# Editing a minibinder against a Streptomyces WXG100 protein

A tryptophan, its broad aromatic ring set partway along a helix, is the landmark of this site on a WXG100 family type VII secretion target from Streptomyces. The binder is a 65-residue minibinder with two helices.

Target sequence: MAHTLDELVAMQRAADQARNRVEELRDSFGPPAHHTWTDVQTDTYETAWRAWRDLARDVQAAVTRYAKDEEKPRNAVEEEVRRTARHPPPAP

Starting binder: MSRKEIKESLEVIFDNFNSLGHLYKKLFKAIKEGDEEEIKETADNIEEKQGIIEILTNDFIKALN

Backbone model:
């Protein structure tokens, strides 16, 4: 499926939110090098990580397709999408 | 996977490694300048890029099977 640049940015923002969830869980449970996680904590963390993985994979595939369709360098597209997703929308 | 598909997948992986290299240069510059906010942001971006590379390499290996 083809995507617009705005759709890529929205996908990147969703992936960023999922990544923030993974980091929040790690901070809450404590780093595994210093803590033994319970089975529930491990399952919760792995579920959040898989959600981020799936979204990140979708972004990478969409960026690759968009860059090919627009005949642009892939890394330039990825950088623009990531930069735009990390900036707040302009105030109305 | 065809030879073309293998090449394209490897090019994406290598592009991500090149981006990681750029991020390390940015990190070292931020450390030299004492820009603590930039250090934190760049370190986070490095960790994210490593995760993306892991995903892409695992997907590549799966596609070969």
């Amino acid at each position: 499926m083809a995507h617009t640049l705005d759709e890529l940015v929205a996908m990147q923002r969703a992936a960023d939110q999922a990544r923030n969830r993974v980091e929040e869980l790690r901070d809450s449970f404590g780093p595994p090098a210093h803590h033994t996680w319970t089975d529930v904590q491990t399952d919760t963390y792995e579920t959040a990580w898989r959600a981020w993985r799936d979204l990140a994979r979708d972004v990478q595939a969409a960026v690759t397709r968009y860059a090919k369709d627009e005949e642009k360098p892939r890394n330039a597209v990825e950088e623009e999408v990531r930069r735009t997703a990390r900036h707040p929308p302009p105030a109305p | 996977m065809s030879r073309k598909e293998i090449k394209e997948s490897l090019e994406v992986i290598f592009d991500n490694f090149n981006s990681l290299g750029h991020l390390y240069k940015k990190l070292f510059k931020a450390i030299k300048e004492g820009d603590e906010e930039e250090i934190k942001e760049t370190a986070d971006n490095i960790e994210e890029k490593q995760g993306i590379i892991e995903i892409l390499t695992n997907d590549f290996i799966k596609a070969l099977n």

All structures and outcomes here are computed rather than measured, so read every effect on binding as a prediction. Each mutant is made by editing the best design so far and is compared with it.

## Mutant 1

What happens with Asn16Glu in the binder's first helix and Leu56Met in its second?

Prediction: The mutant ranks worse. One edit adds negative charge, and the other makes a hydrophobic side chain more flexible. Neither this mutant nor the starting design can be placed reliably on the target, so no contacts explain the result.

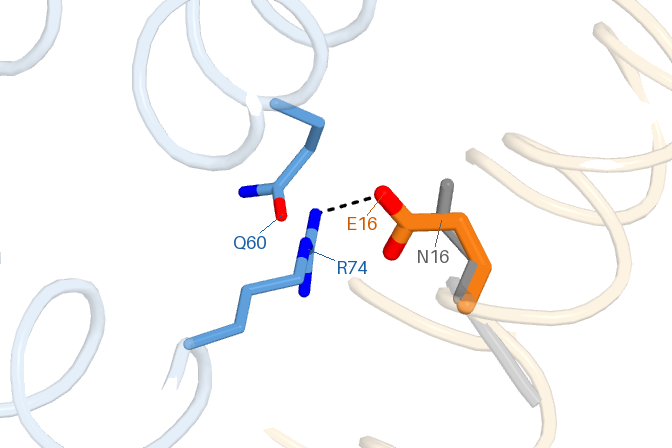
Asn16Glu near target Gln60 and Arg74, with the old binder laid onto the new pose, the old side chain gray, the new one orange and target residues blue. In every panel, a dashed line is a polar contact in that particular model; only those that persist from model to model count as bonds in the text.

## Mutant 2

How do Val12Asp and Asn16Ile, both in the first helix, affect the design?

Prediction: They are predicted to impair binding. A hydrophobic position becomes acidic while a polar one, a turn away, becomes hydrophobic. The binder's placement stays uncertain.

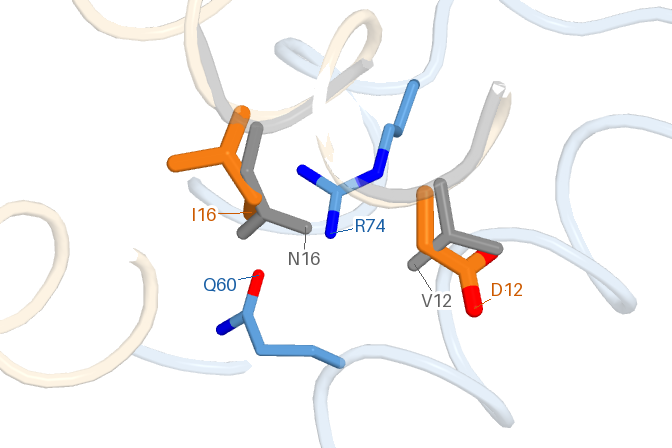
Asn16Ile and Val12Asp near target Gln60 and Arg74, with the old binder overlaid on the new pose.

## Mutant 3

What follows from Asn16Thr in the first helix and Asp44Trp in the second?

Prediction: The modelled interaction gets weaker. Threonine branches close to the backbone, and tryptophan replaces a small acid with a bulky ring. No dependable interface emerges to show which matters.

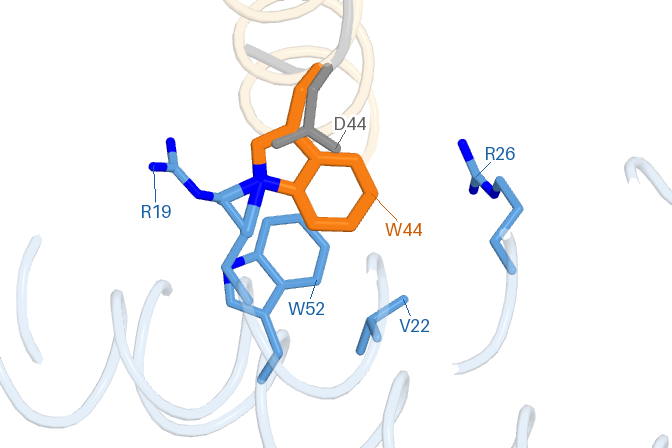
Asp44Trp near target Arg19, Val22, Arg26 and Trp52, with the old binder overlaid on the new pose.

## Mutant 4

How does the design fare with Asn45Arg and Ile55Asp in the second helix?

Prediction: It is inferior by the score. Added positive charge may suit this arginine-rich target poorly, or the loss of hydrophobic isoleucine may matter. With the pose unsettled, both ideas are conjecture.

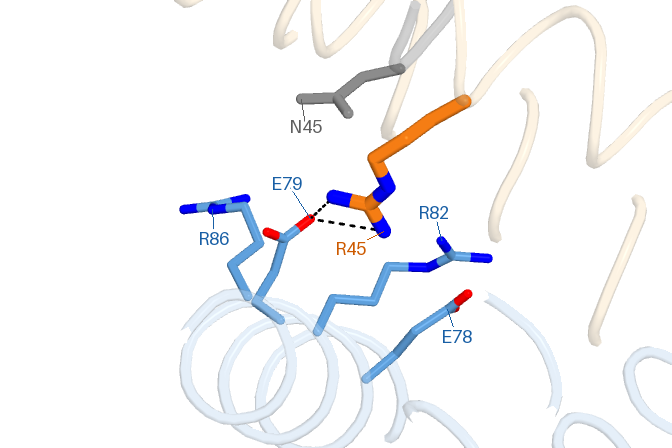
Asn45Arg near target Glu78, Glu79, Arg82 and Arg86.

## Mutant 5

What do Glu47Arg and Asp59Ser do in the second helix?

Prediction: This mutant is predicted to bind worse. Two acids disappear and a base arrives, which could reduce attraction to the target's arginines, though there are no trustworthy contacts to confirm it.

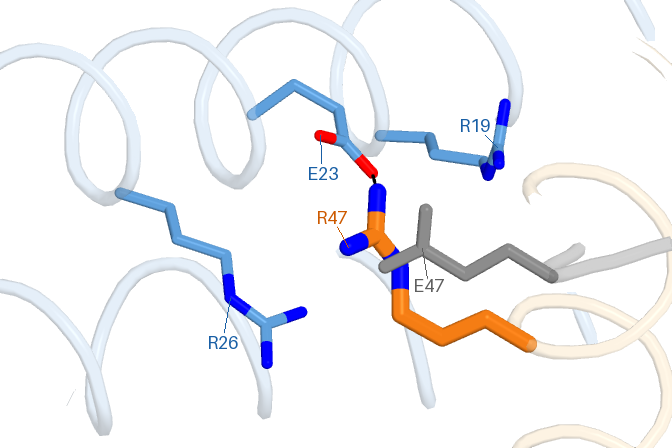
Glu47Arg near target Arg19, Glu23 and Arg26.

## Mutant 6

What if Asn16Glu is paired with Asp59Glu in the second helix?

Prediction: The pair ranks worse. It adds one acid and lengthens another without settling the binder on the target. Extra negative charge alone is apparently not enough.

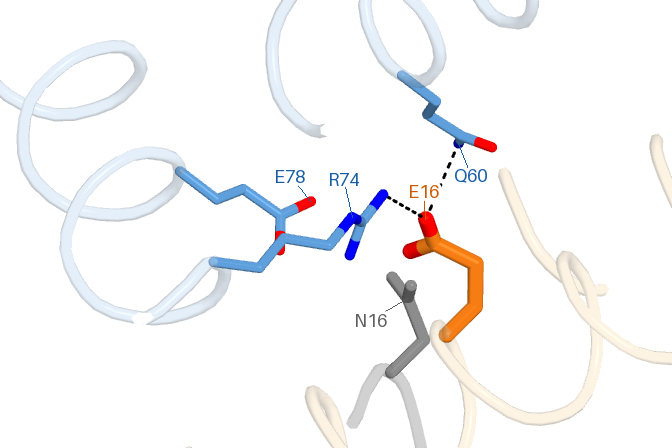
Asn16Glu near target Gln60, Arg74 and Glu78.

## Mutant 7

How do Val12Asp and Asn45Arg, one in each helix, behave together?

Prediction: Together they weaken the modelled interaction. Both put a charge on a neutral position, and the pose remains unresolved. Each also appeared in an earlier mutant that ranked worse, but never alone.

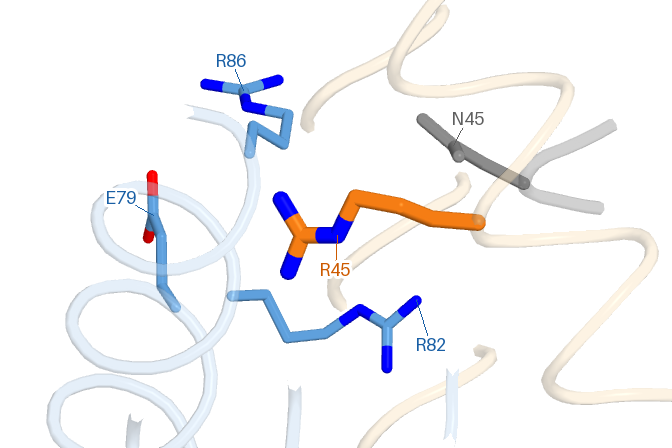
Asn45Arg near target Glu79, Arg82 and Arg86.

## Mutant 8

What is the effect of Glu48Val and Leu56Phe in the second helix?

Prediction: The edits are predicted to impair binding. The helix trades an acid for a small hydrophobic group and gains an aromatic ring, but finds no clear seat on the target.

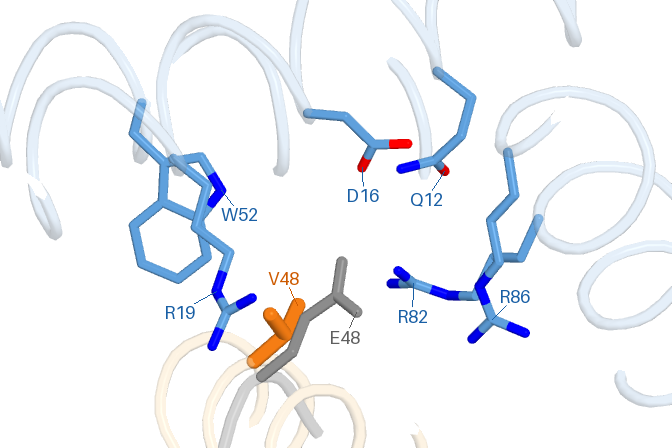
Glu48Val near target Gln12, Asp16, Arg19, Trp52, Arg82 and Arg86.

## Mutant 9

Where do Asn45Lys and Ile55Ser, both in the second helix, leave the design?

Prediction: It ranks worse. As in mutant 4, binder position 45 turns positive while position 55 loses hydrophobic bulk. Either could be responsible, and the modelled complex is too uncertain to say.

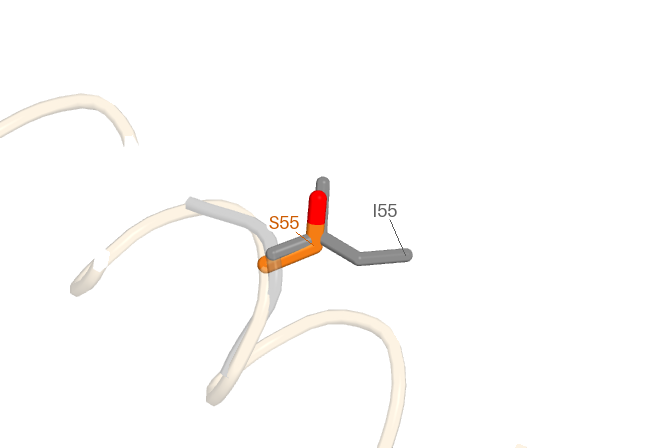
Ile55Ser, with the old binder overlaid on the new pose and no target residue near enough to draw.

## Mutant 10

What comes of the neighboring first-helix edits Asp15Gln and Asn16His?

Prediction: The mutant is inferior by the score. An acid becomes a neutral amide, and an amide becomes an imidazole ring. The lost charge may matter, but no reliable pose supports that inference.

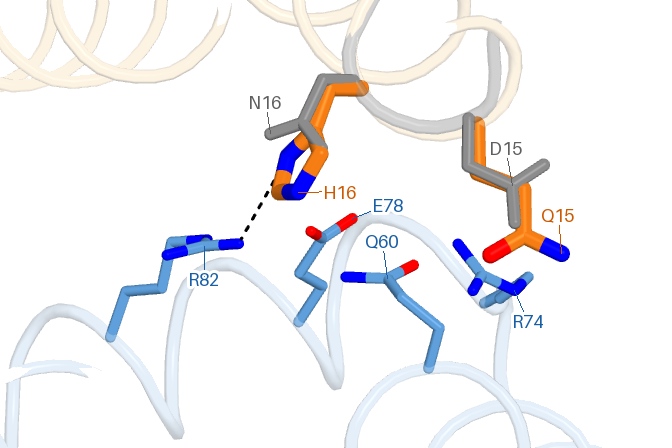
Asp15Gln and Asn16His near target Gln60, Arg74, Glu78 and Arg82, with the old binder overlaid on the new pose.

## Mutant 11

What if Glu48Ile accompanies Leu56Phe in the second helix?

Prediction: The design is predicted to bind worse. Isoleucine is slightly larger than the valine of mutant 8, and placement is again doubtful. Because both mutants carry Leu56Phe, neither isolates the loss of binder Glu48.

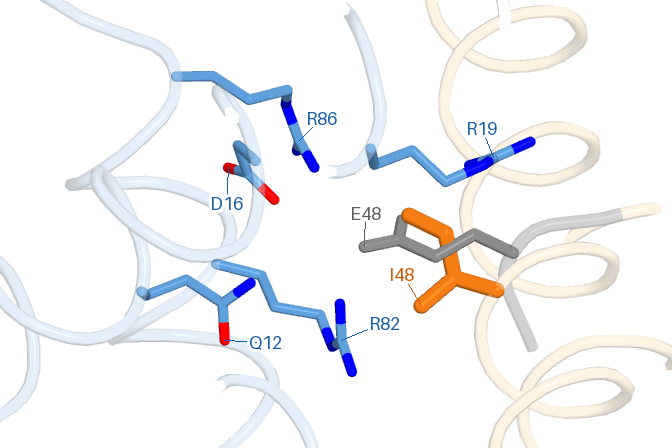
Glu48Ile near target Gln12, Asp16, Arg19, Arg82 and Arg86.

## Mutant 12

How does the binder respond to Asn16Phe and Leu56Asn?

Prediction: Its modelled interaction gets weaker. The first helix gains a hydrophobic side chain and the second loses one, with no credible contacts to interpret. The starting binder remains the best design so far.

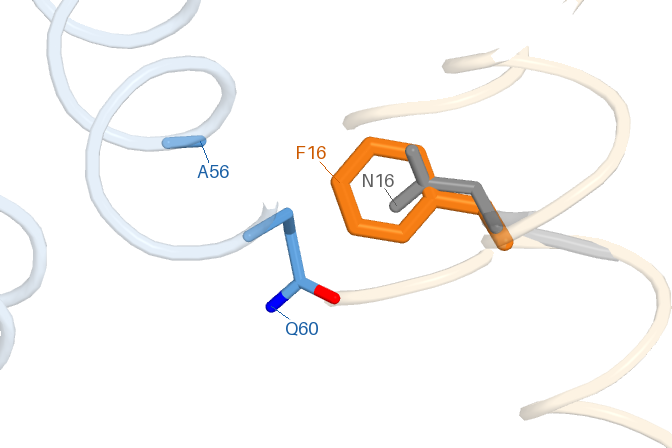
Asn16Phe near target Ala56 and Gln60, with the old binder overlaid on the new pose.

## Mutant 13

What happens when Glu47Gly and Leu56Val shrink two residues of the second helix?

Prediction: The mutant ranks about the same. The binder can now be placed, with its Gly47 just grazing target Arg19 and its Val56 resting against target Gln60. Glycine cannot pair with arginine's charge, and valine offers only a small surface, so these contacts may add little. Neither edit is kept.

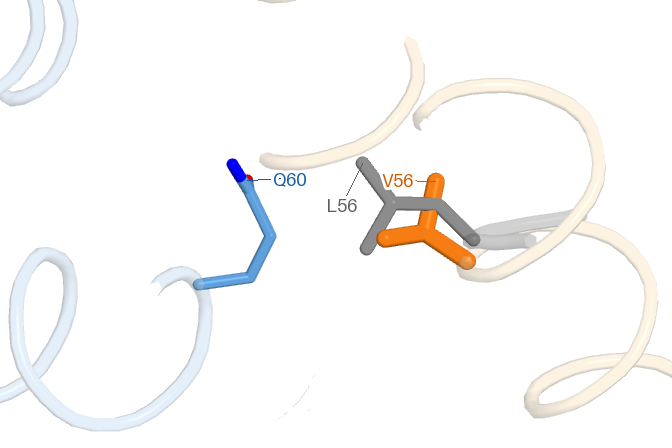
Leu56Val beside target Gln60.

## Mutant 14

What results from Phe28Leu in the first helix and Asn45Asp in the second?

Prediction: This mutant ranks far better. Where the starting binder had no well-defined pose, binder Asp45 now forms a salt bridge with target Arg86. An acid plausibly suits this basic patch, which also fits the poorer results of mutants with arginine or lysine here.

Binder Leu28 makes no lasting contact with the target, but its smaller side chain could alter how the binder's helices fit together, so the gain belongs to the pair. Both edits are carried forward into the new best design so far.

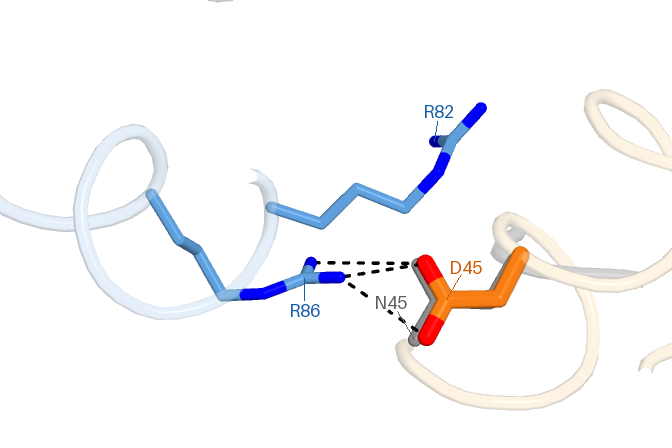
Asn45Asp near target Arg82 and Arg86.

## Mutant 15

What changes with Gly21Phe in the first helix and Gly51Glu in the second?

Prediction: The edits are predicted to improve binding. Binder Gly51 only brushed target Trp52. Glu51 packs against that ring, forms salt bridges with target Arg19 and Arg26, and hydrogen-bonds to target Trp49. Glutamate seems suited to this mixed patch because its carbon stem can lie on a ring while its charged tip reaches polar partners.

Elsewhere, binder Glu48 gains packing against target Trp52, and a backbone hydrogen bond between binder Asp44 and target Arg19 is lost. Binder position 21 has no consistent target contact before or after, although replacing glycine can stabilize a helix, so Phe21 may contribute too. Both edits are kept.

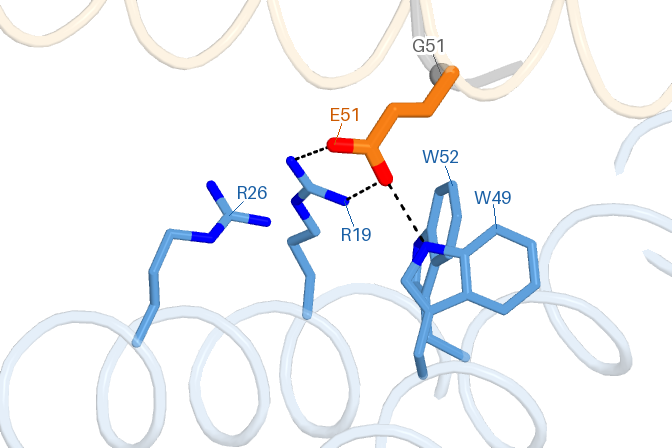
Gly51Glu near target Arg19, Arg26, Trp49 and Trp52.

## Mutant 16

How do Glu41Arg and Leu56Phe in the second helix affect the design?

Prediction: The mutant is predicted to bind worse. Binder Glu41 packed against target Arg86 and formed a salt bridge with it, whereas Arg41 brings a positive charge close to that same arginine. Binder Phe56 retains leucine's packing against target Gln60 and also reaches target Arg57.

Trading attraction for repulsion is the likely cost, although every mutant containing Phe56 ranks worse, so the ring may share the blame. Neither edit is kept.

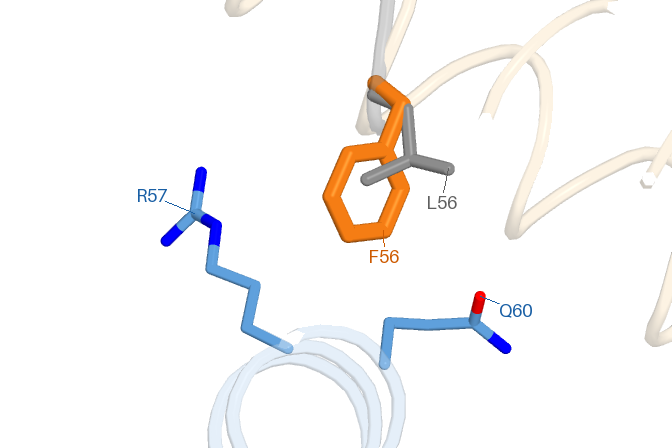
Leu56Phe near target Arg57 and Gln60.

## The resulting design

The best design overall is mutant 15, which carries Gly21Phe, Phe28Leu, Asn45Asp and Gly51Glu. It ranks far better than the start and has a confidently predicted interface.

Final binder: MSRKEIKESLEVIFDNFNSLFHLYKKLLKAIKEGDEEEIKETADDIEEKQEIIEILTNDFIKALN

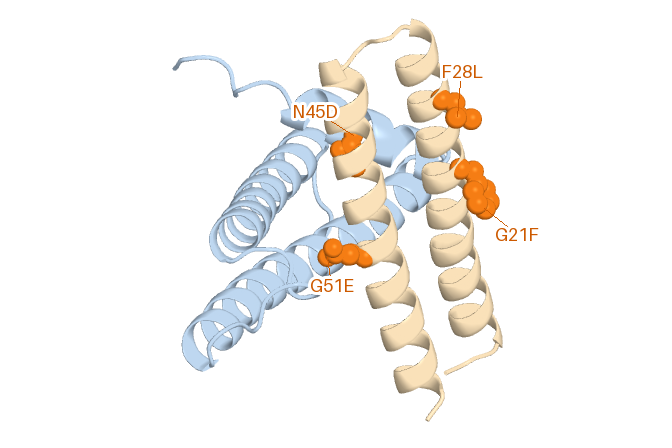
The whole final complex, with the target pale blue, the binder pale orange and side chains that differ from the start as orange spheres.

## What this target wants from a binder

The predictions favor acids placed to meet the target's basic residues, chiefly from the binder's second helix. Binder Glu41 and Asp45 pair with target Arg86, while binder Glu51 spans target Arg19 and Arg26 and touches target Trp49 and Trp52. Binder Glu47, Glu48 and Asp59 form further salt bridges with target Arg26, Arg82 and Arg57, respectively. From the first helix, binder Glu8 meets target Lys68, and binder Asp15 meets target Arg74.

Between these charges, the models favor aliphatic side chains. Binder Ile52 and Ile55 lie against target Trp52, binder Leu56 against target Gln60, and binder Val12 against target Thr64 and Arg74. The small amide of binder Asn16 hydrogen-bonds to target Gln60, and every mutant replacing it ranks worse.

The predictions argue against positive charge at binder positions 41, 45 and 47, polar replacements at 12 and 55, hydrophobic replacements at 48, and phenylalanine at 56. Because all edits came in pairs, each preference is an inference, but together they favor keeping the hydrophobic packing intact and surrounding it with acids within reach of the target's arginines.